Interviewer: The target is the molybdopterin synthase sulfur carrier subunit from an unclassified Candidatus Bathyarchaeota. The site sets acidic side chains beside hydrophobic ones, across a helix and a neighbouring strand. How can a nanobody cover the greasy parts while satisfying the polar ones?

The target sequence is: MSKIKIKLLGTLKWAAGKEQQEIEAPESINVGELLESLAVNSSRMKSILGKNIIANSRPNMIILINEVEIGLLEGLNTDLLDGDTLTLIPTAHGG

The starting nanobody is: QVQLQESGGGLVQAGGSLRLSCAASGSISSINYMGWYRQAPGKEREFVAAIILRGVLQYADSVKGRFTISRDNAKNTVYLQMNSLKPEDTAVYYCAVRLDDPDDTLYWGQGTQVTVSS

The predicted pose of the binder on its target:
């Protein structure tokens, strides 16, 4: 099991009721799989995360691992390791 | 329909341990969330621990390092191992499950009493 810190900013902080939490996850988990699990937690989270993480050509959320945007890595297929911090920053949808 | 049966509650001295079990039965397709909540007298029900999709584990800050959640998929049973119990852990503990279905329904058990004496 890996320990992963989740930082939730903007509307996600409001939806979850807290800015930070720590979770334990299988060592083989990637970003996409973890986001899918977080979306199960509540209908409010499901609404925000489900809209932004499915194989969608226009994500409206910035996703960082240890302050590095996943687009510079393997995207949603980027593996999460023990001690990693995943930061989720929703962006406004500019019309 | 889903039926939940909690067990393992009781009276224990501070510093002691208890293990709660919750067995799910009935028309169970795929369970994507199994968790524990608790409610002390005069307080709102609060989250304790959950095991979610892909085996992701989540704990309330107040129980981290003391409580361990685990699951037996073959038996559709979730366990809560509670160590280093404190009087403030005294509550009715409820099991909750969510199925992978369109209704996104959360099913609740009837609860089991945990009492920690000083």
């Amino acid at each position: 099991m890996s320990k992963i810190k989740i930082k939730l900013l903007g509307t996600l902080k409001w939806a979850a009721g807290k800015e930070q939490q720590e979770i334990e996850a299988p060592e083989s988990i990637n970003v996409g799989e973890l986001l899918e699990s977080l979306a199960v937690n509540s209908s409010r989270m499901k609404s925000i995360l489900g809209k932004n993480i499915i194989a969608n050509s226009r994500p409206n959320m910035i996703i960082l691992i240890n302050e590095v945007e996943i687009g510079l890595l393997e995207g949603l297929n980027t593996d999460l390791l023990d001690g990693d911090t995943l930061t989720l920053i929703p962006t406004a949808h500019g019309g | 329909q889903v039926q939940l049966q909690e067990s393992g509650g009781g009276l224990v001295q501070a510093g002691g341990s208890l293990r709660l079990s919750c067995a799910a039965s009935g028309s169970i397709s795929s369970i994507n969330y199994m968790g524990w909540y608790r409610q002390a007298p005069g307080k709102e029900r609060e989250f304790v621990a959950a095991i979610i999709l892909r085996g992701v584990l989540q704990y309330a800050d107040s129980v981290k390092g003391r409580f361990t959640i685990s699951r037996d998929n073959a038996k559709n049973t979730v366990y809560l191992q509670m160590n280093s119990l404190k009087p403030e852990d005294t509550a009715v503990y409820y099991c909750a499950v969510r199925l992978d279905d369109p209704d996104d329904t959360l099913y609740w058990g009837q609860g089991t009493q945990v009492t920690v004496s000083s």

Designer: All structures and binding outcomes here are computed, not measured. Numbering runs sequentially along each chain, without an antibody scheme. Each design is compared with the baseline, the best one so far.

Interviewer: In the binder's CDR2, L57 rests against target M1 and E24 and makes a backbone-to-backbone hydrogen bond with E24. Would L57->S impair predicted recognition?

Designer: Yes, severely, and no reliable pose emerges. Serine keeps the backbone groups, so the likely loss is the hydrophobic bulk that supports this pairing.

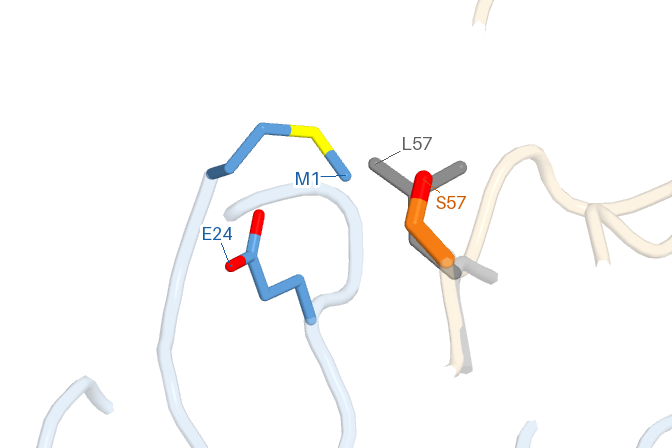
L57->S is overlaid on the baseline pose near target M1 and E24, with the old side chain gray, the new one orange and target residues blue. Dashes in these pictures mark polar contacts in a single prediction; the description keeps to bonds found in a majority of the models.

Interviewer: Binder Y59 only grazes target E24. What does Y59->P do to predicted binding strength?

Designer: It falls sharply, and the complex cannot be modelled with confidence. Proline lacks a backbone NH and may distort the strand carrying the neighbouring contact residues.

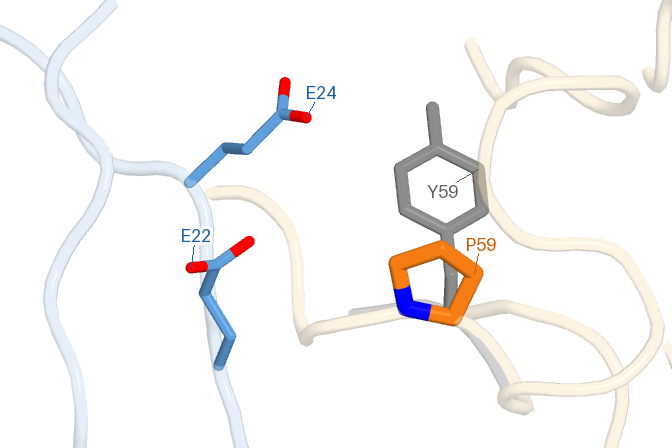
Y59->P is overlaid on the baseline pose near target E22 and E24.

Interviewer: Y33, in CDR1, leans on target V40. Does Y33->L gain or lose predicted affinity?

Designer: Neither; it is about unchanged, so the baseline stays. Leucine touches target V40 and N41, and binder Y37 and F47 also reach N41. Some contacts form and others break, including binder R54's salt bridge to target E36, and the exchange seems to even out.

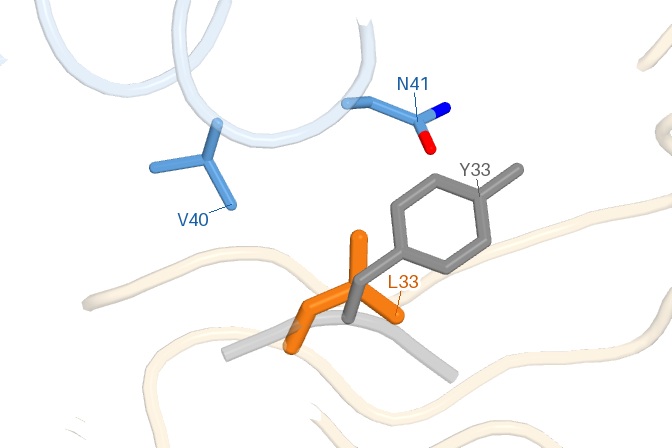
Y33->L is shown with target V40 and N41.

Interviewer: Take N32->Y, G55->D and Q58->L together. N32 touches target V40, and G55 skirts target M1, E24 and P26. Q58 lies against target I23 and hydrogen-bonds to Q21 and N41. Would these mutations impair predicted recognition?

Designer: They would, heavily, leaving no dependable pose. Leucine cannot make glutamine's side-chain hydrogen bonds, and aspartate brings negative charge to an acidic surface, but the blame cannot be assigned to one mutation.

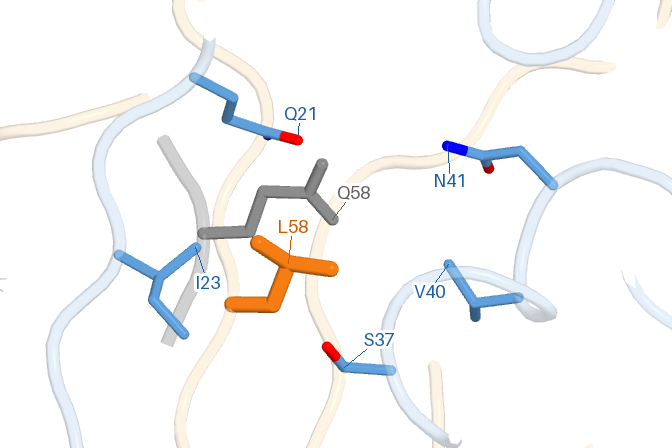
Q58->L is shown with target Q21, I23, S37, V40 and N41.

Interviewer: R98, in CDR3, hydrogen-bonds to the backbone of target V40. How does R98->K affect predicted binding strength?

Designer: It increases, and this design becomes the baseline. Lysine bonds to the backbones of both target V40 and N41. Its compact ammonium group probably fits well among the exposed carbonyls at this end of the helix.

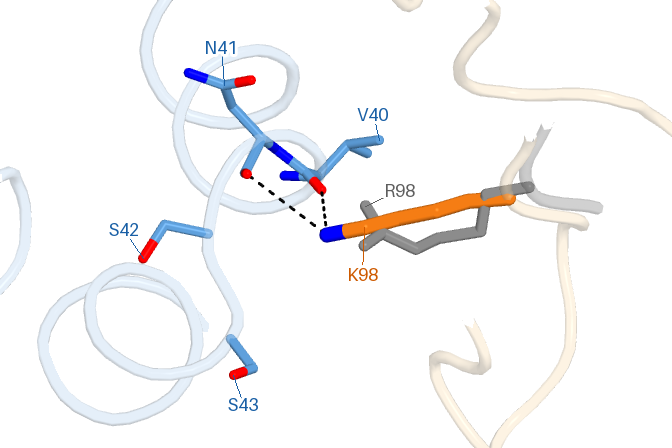
R98->K is shown with target V40, N41, S42 and S43.

Interviewer: Now combine N32->I, L57->I and T105->I. N32 touches target V40, L57 meets target M1 and E24, and T105 has no stable contact. Is affinity predicted to rise or fall?

Designer: Predicted affinity rises, and all three are carried forward. I32 sits against target V40, and binder Y33 regains its contact there. I57 keeps the M1 contact and the E24 backbone bond, while I105 stays off the target. Isoleucine plausibly suits both a hydrophobic patch and a strand, though no mutation can be credited alone.

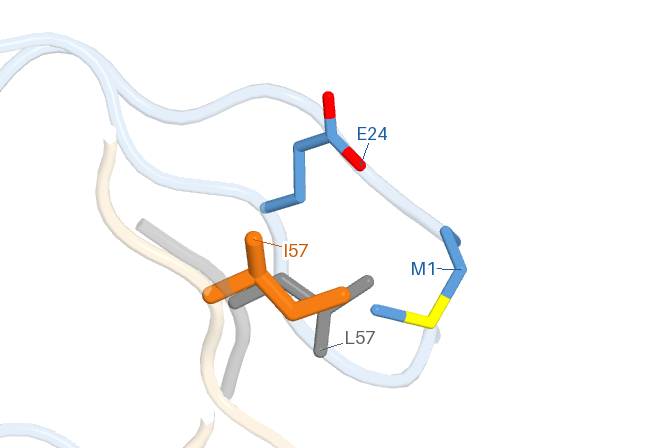
L57->I is shown with target M1 and E24.

Interviewer: Consider I32->L, Y33->L and G55->M. The first two residues cover target V40, and the glycine lies at the edge of target M1, E24 and P26. Is recognition expected to suffer?

Designer: Yes, the predicted loss is large, with no credible pose. Y33->L was tolerated in an earlier background, which casts suspicion on the other two without settling the matter.

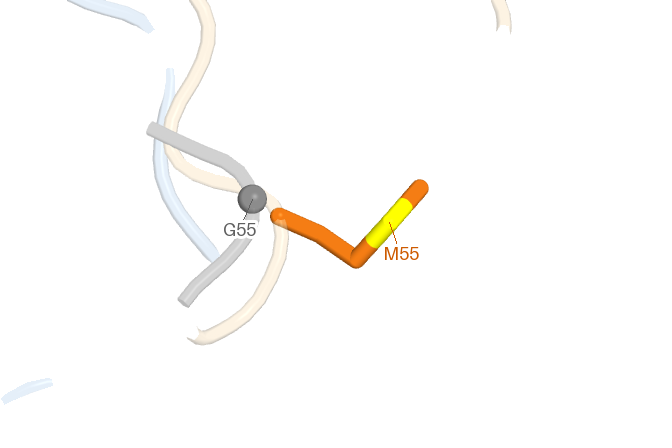
G55->M is shown with no target residue near enough to draw.

Interviewer: What is the predicted impact of I52->P, G55->V and I57->K? I52 contacts target S37, G55 is still marginal, and I57 meets target M1 and E24.

Designer: Modelled binding weakens greatly, and the nanobody finds no convincing placement. Proline and valine could both strain CDR2, and lysine replaces a hydrophobic contact residue with a charged one. Their effects cannot be separated.

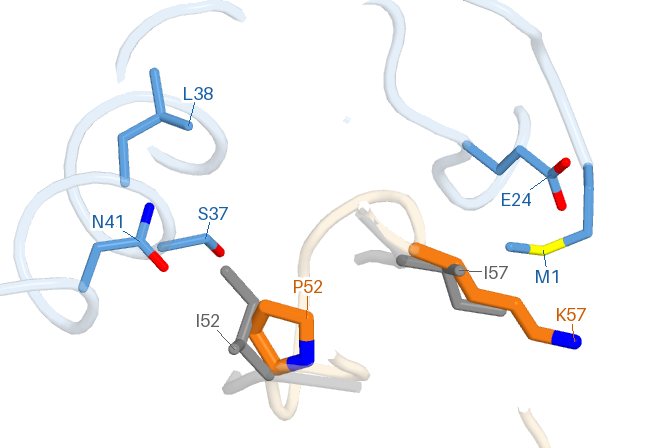
I52->P and I57->K are overlaid on the baseline pose near target M1, E24, S37, L38 and N41.

Interviewer: Take G55->M alone, where glycine just brushes target M1, E24 and P26. Does it gain or lose predicted affinity?

Designer: It loses a great deal, again without a trustworthy pose. This mutation could therefore account for the earlier loss in the combination containing it. The turn may need backbone angles that favor glycine, or may have no room for a side chain.

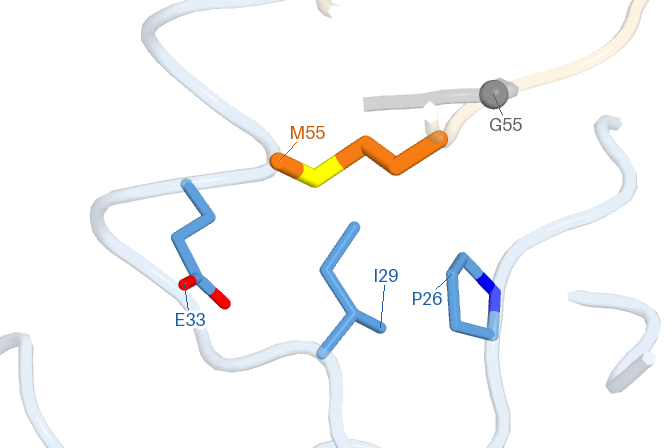
G55->M is shown with target P26, I29 and E33.

Interviewer: Binder L53 lies across target E36, S37 and V40, and hydrogen-bonds to S37 through the backbone. Would L53->R impair predicted recognition?

Designer: It would, greatly. Arginine keeps the backbone bond but loses the packing. Binder Y33 and I52 pick up target N41, while K98 loses its bond there and D104 lets go of target S43. Covering the helix apparently matters more here than placing a positive charge near E36.

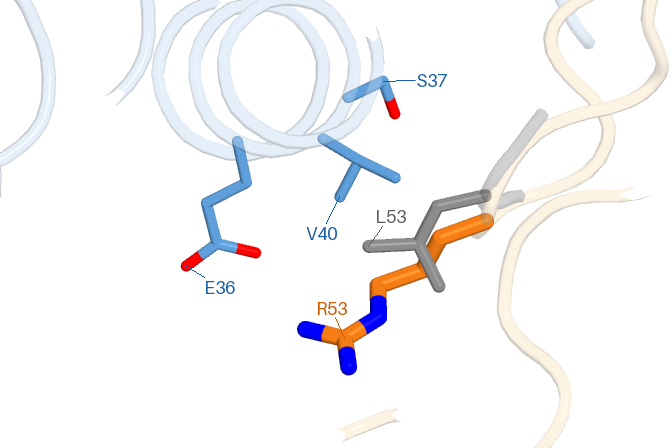
L53->R is shown with target E36, S37 and V40.

Interviewer: Binder R54 rests on target E33 and forms salt bridges with E33 and E36. How does predicted binding respond to R54->P?

Designer: It drops steeply, and no pose is well supported. Proline offers the glutamates neither a charge nor a hydrogen-bond donor, and it may also bend the loop.

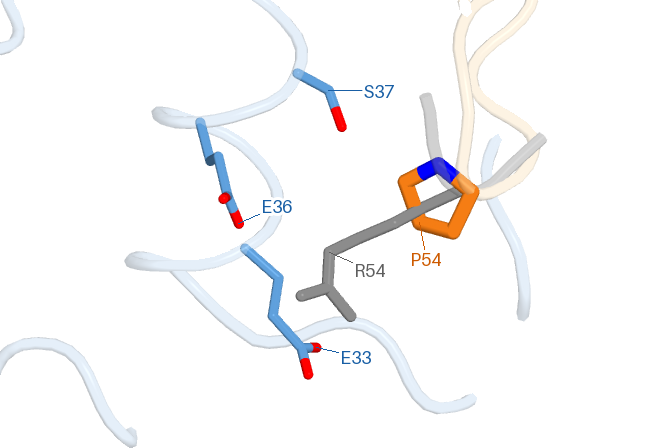
R54->P is overlaid on the baseline pose near target E33, E36 and S37.

Interviewer: Binder I52 sits against target S37. Does I52->V gain or lose predicted affinity?

Designer: It loses affinity in the prediction, though less drastically. Valine still touches S37, so the contacts don't explain the loss. With one carbon fewer, it may fill the space less snugly.

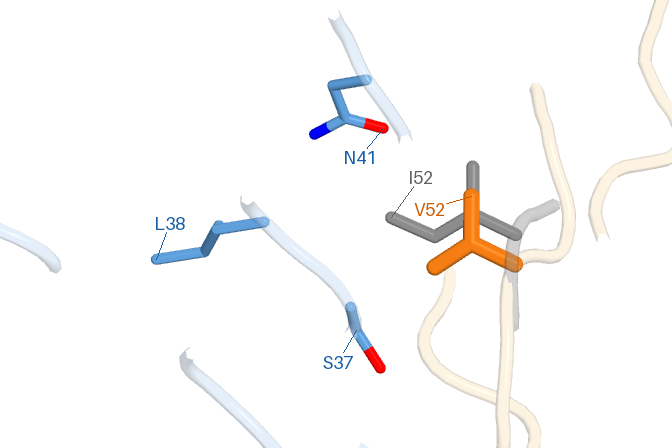
I52->V is shown with target S37, L38 and N41.

Interviewer: Suppose we combine L53->R, I57->M and Q58->N. L53 covers the target helix, I57 meets target M1 and E24, and Q58 touches target I23 and bonds to Q21. Would predicted recognition be impaired?

Designer: Yes, by a wide margin, with no reliable pose. L53->R was very costly by itself, so this says little about the other two mutations.

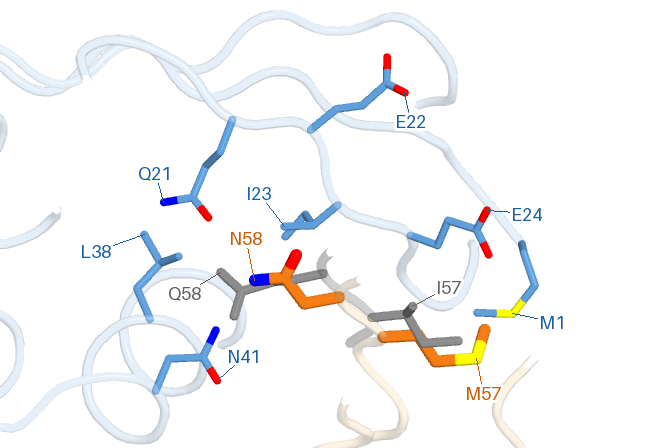
Q58->N and I57->M are shown with target M1, Q21, E22, I23, E24, L38 and N41.

Interviewer: What does R54->D do to predicted binding strength, given the arginine's salt bridges to target E33 and E36?

Designer: It decreases sharply, and the placement becomes uncertain. Aspartate would face two other carboxylates, probably turning attraction into repulsion.

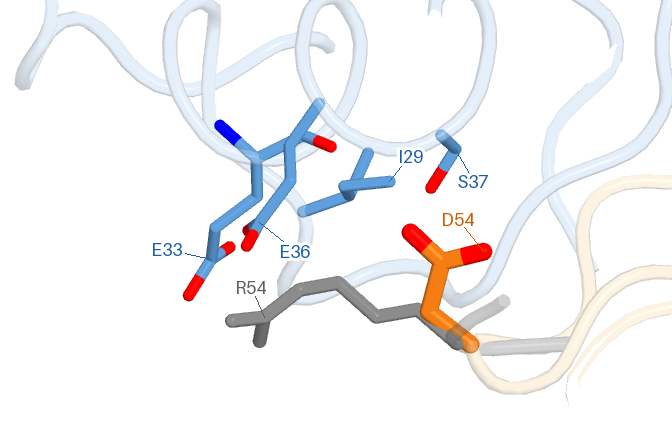
R54->D is overlaid on the baseline pose near target I29, E33, E36 and S37.

Interviewer: G55 sits on the fringe of target M1, E24 and P26. Does G55->R raise or lower predicted affinity?

Designer: It lowers it greatly, and no confident model results. Arginine fares like methionine despite the acidic neighbourhood, which points to a problem of space or backbone shape more than charge.

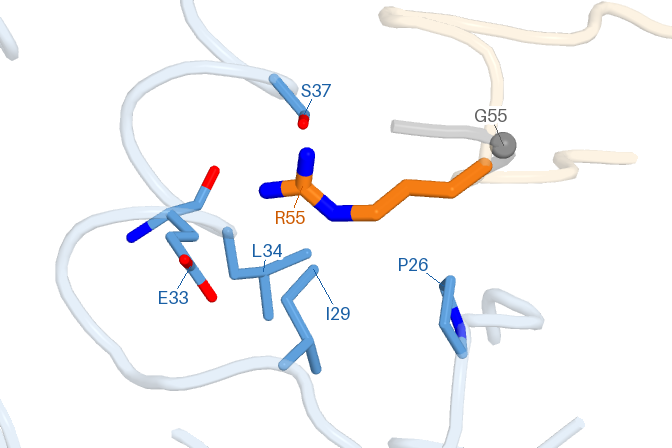
G55->R is overlaid on the baseline pose near target P26, I29, E33, L34 and S37.

Interviewer: R54->H replaces the arginine paired with target E33 and E36. Would that impair predicted recognition?

Designer: No, predicted recognition improves, giving a new baseline. Histidine lies against E33 and hydrogen-bonds to E36. The salt bridges go, along with binder L53's packing on target S37 and the bonds from binder K98 and D104 to target N41 and S43. The contacts don't readily explain the gain, though a less flexible hydrogen-bond donor may cost less to hold in place.

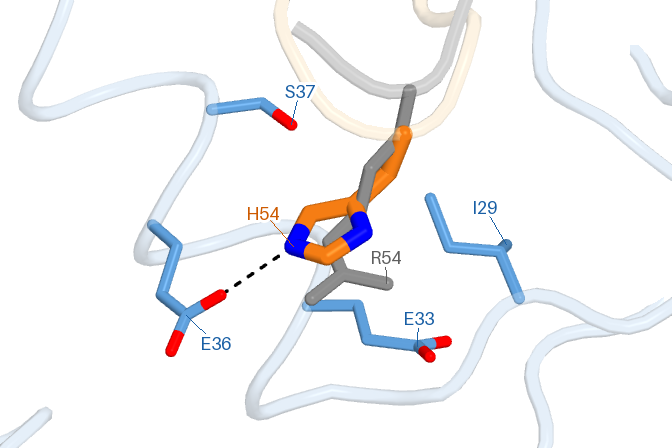
R54->H is shown with target I29, E33, E36 and S37.

Interviewer: Binder Y59 makes only glancing contact with target E24. What is the predicted effect of Y59->F?

Designer: Modelled binding strength is essentially unaffected, and tyrosine stays. Phenylalanine grazes E24 too, although binder Q58 loses its bond to target N41. The hydroxyl seems dispensable, and unlike proline, phenylalanine should preserve the strand.

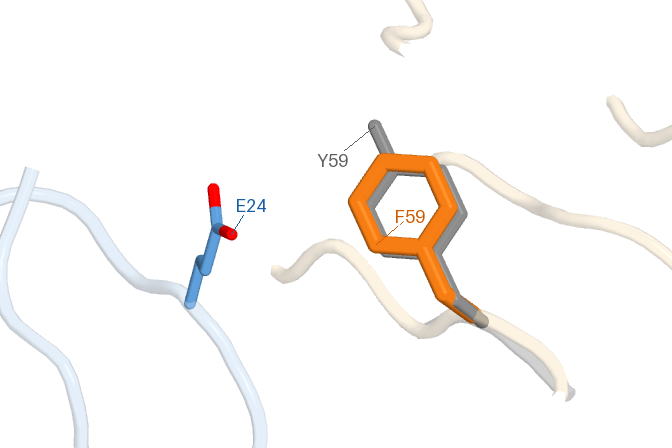
Y59->F is shown with target E24.

Interviewer: Binder H54 touches target E33 and bonds to E36. Does H54->L gain or lose predicted affinity?

Designer: It loses heavily. Leucine still touches E33 but cannot hydrogen-bond to E36. Together with the proline and aspartate designs, this suggests that the position needs a side chain that donates a hydrogen bond.

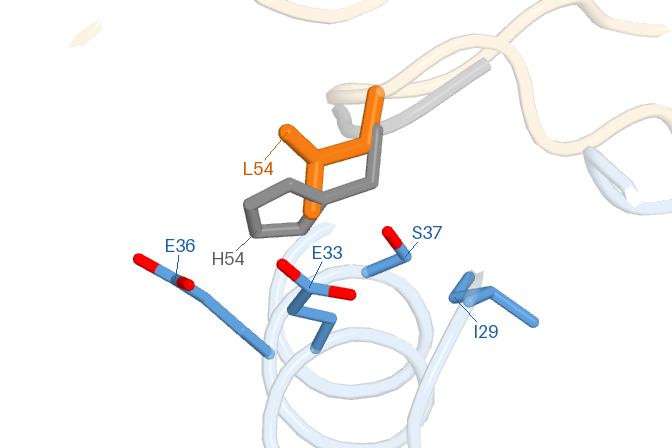
H54->L is shown with target I29, E33, E36 and S37.

Interviewer: Consider S29->G in CDR1 with D103->T and L106->M in CDR3. None of these residues has a lasting target contact. Would predicted recognition be impaired?

Designer: No, it holds about steady, and the baseline is kept. The replacements also stay clear of the target, which probably explains the indifference.

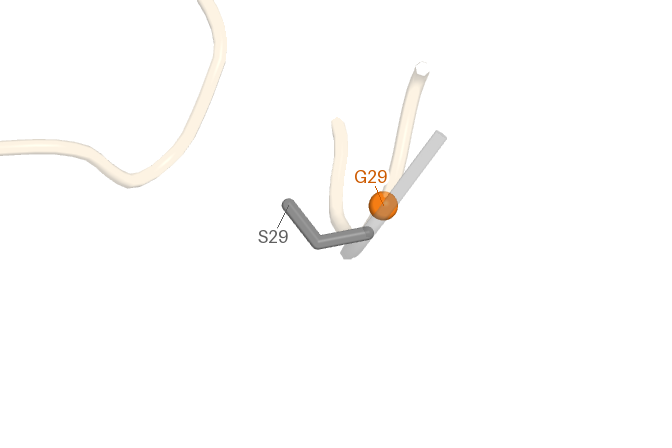
S29->G is shown with no target residue near enough to draw.

Interviewer: Which design comes out best overall?

Designer: The one carrying N32->I, R54->H, L57->I, R98->K and T105->I. It is predicted to bind far better than the start, although its modelled interface is only moderately confident.

Its sequence is: QVQLQESGGGLVQAGGSLRLSCAASGSISSIIYMGWYRQAPGKEREFVAAIILHGVIQYADSVKGRFTISRDNAKNTVYLQMNSLKPEDTAVYYCAVKLDDPDDILYWGQGTQVTVSS

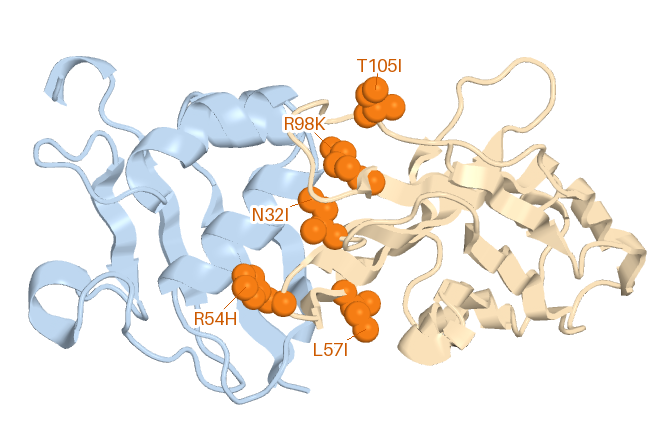
The whole final complex has the target in pale blue and the binder in pale orange, with side chains that differ from the start as orange spheres.

Interviewer: What does this target want from a binder?

Designer: The predictions favor an interface carried by CDR2. Hydrophobic I52 and L53 cover the target helix around S37 and V40, joined at V40 by binder I32 and Y33. Binder V56, never varied, sits against target I23, L34 and S37. Position 57 seems to want leucine or isoleucine against target M1, with its backbone paired to E24.

Among the polar contacts, they favor a donor at binder position 54 facing target E33 and E36, with histidine ahead of arginine, and lysine at 98 for the backbone of target V40. Binder Q58 bonds to target Q21 and N41, though it was never changed alone.

They also favor keeping glycine at 55, despite its scant contact. The changes to avoid in the binder are proline at 54 or 59, an acidic or purely hydrophobic residue at 54, arginine at 53, and shrinking 52 to valine or 57 to serine.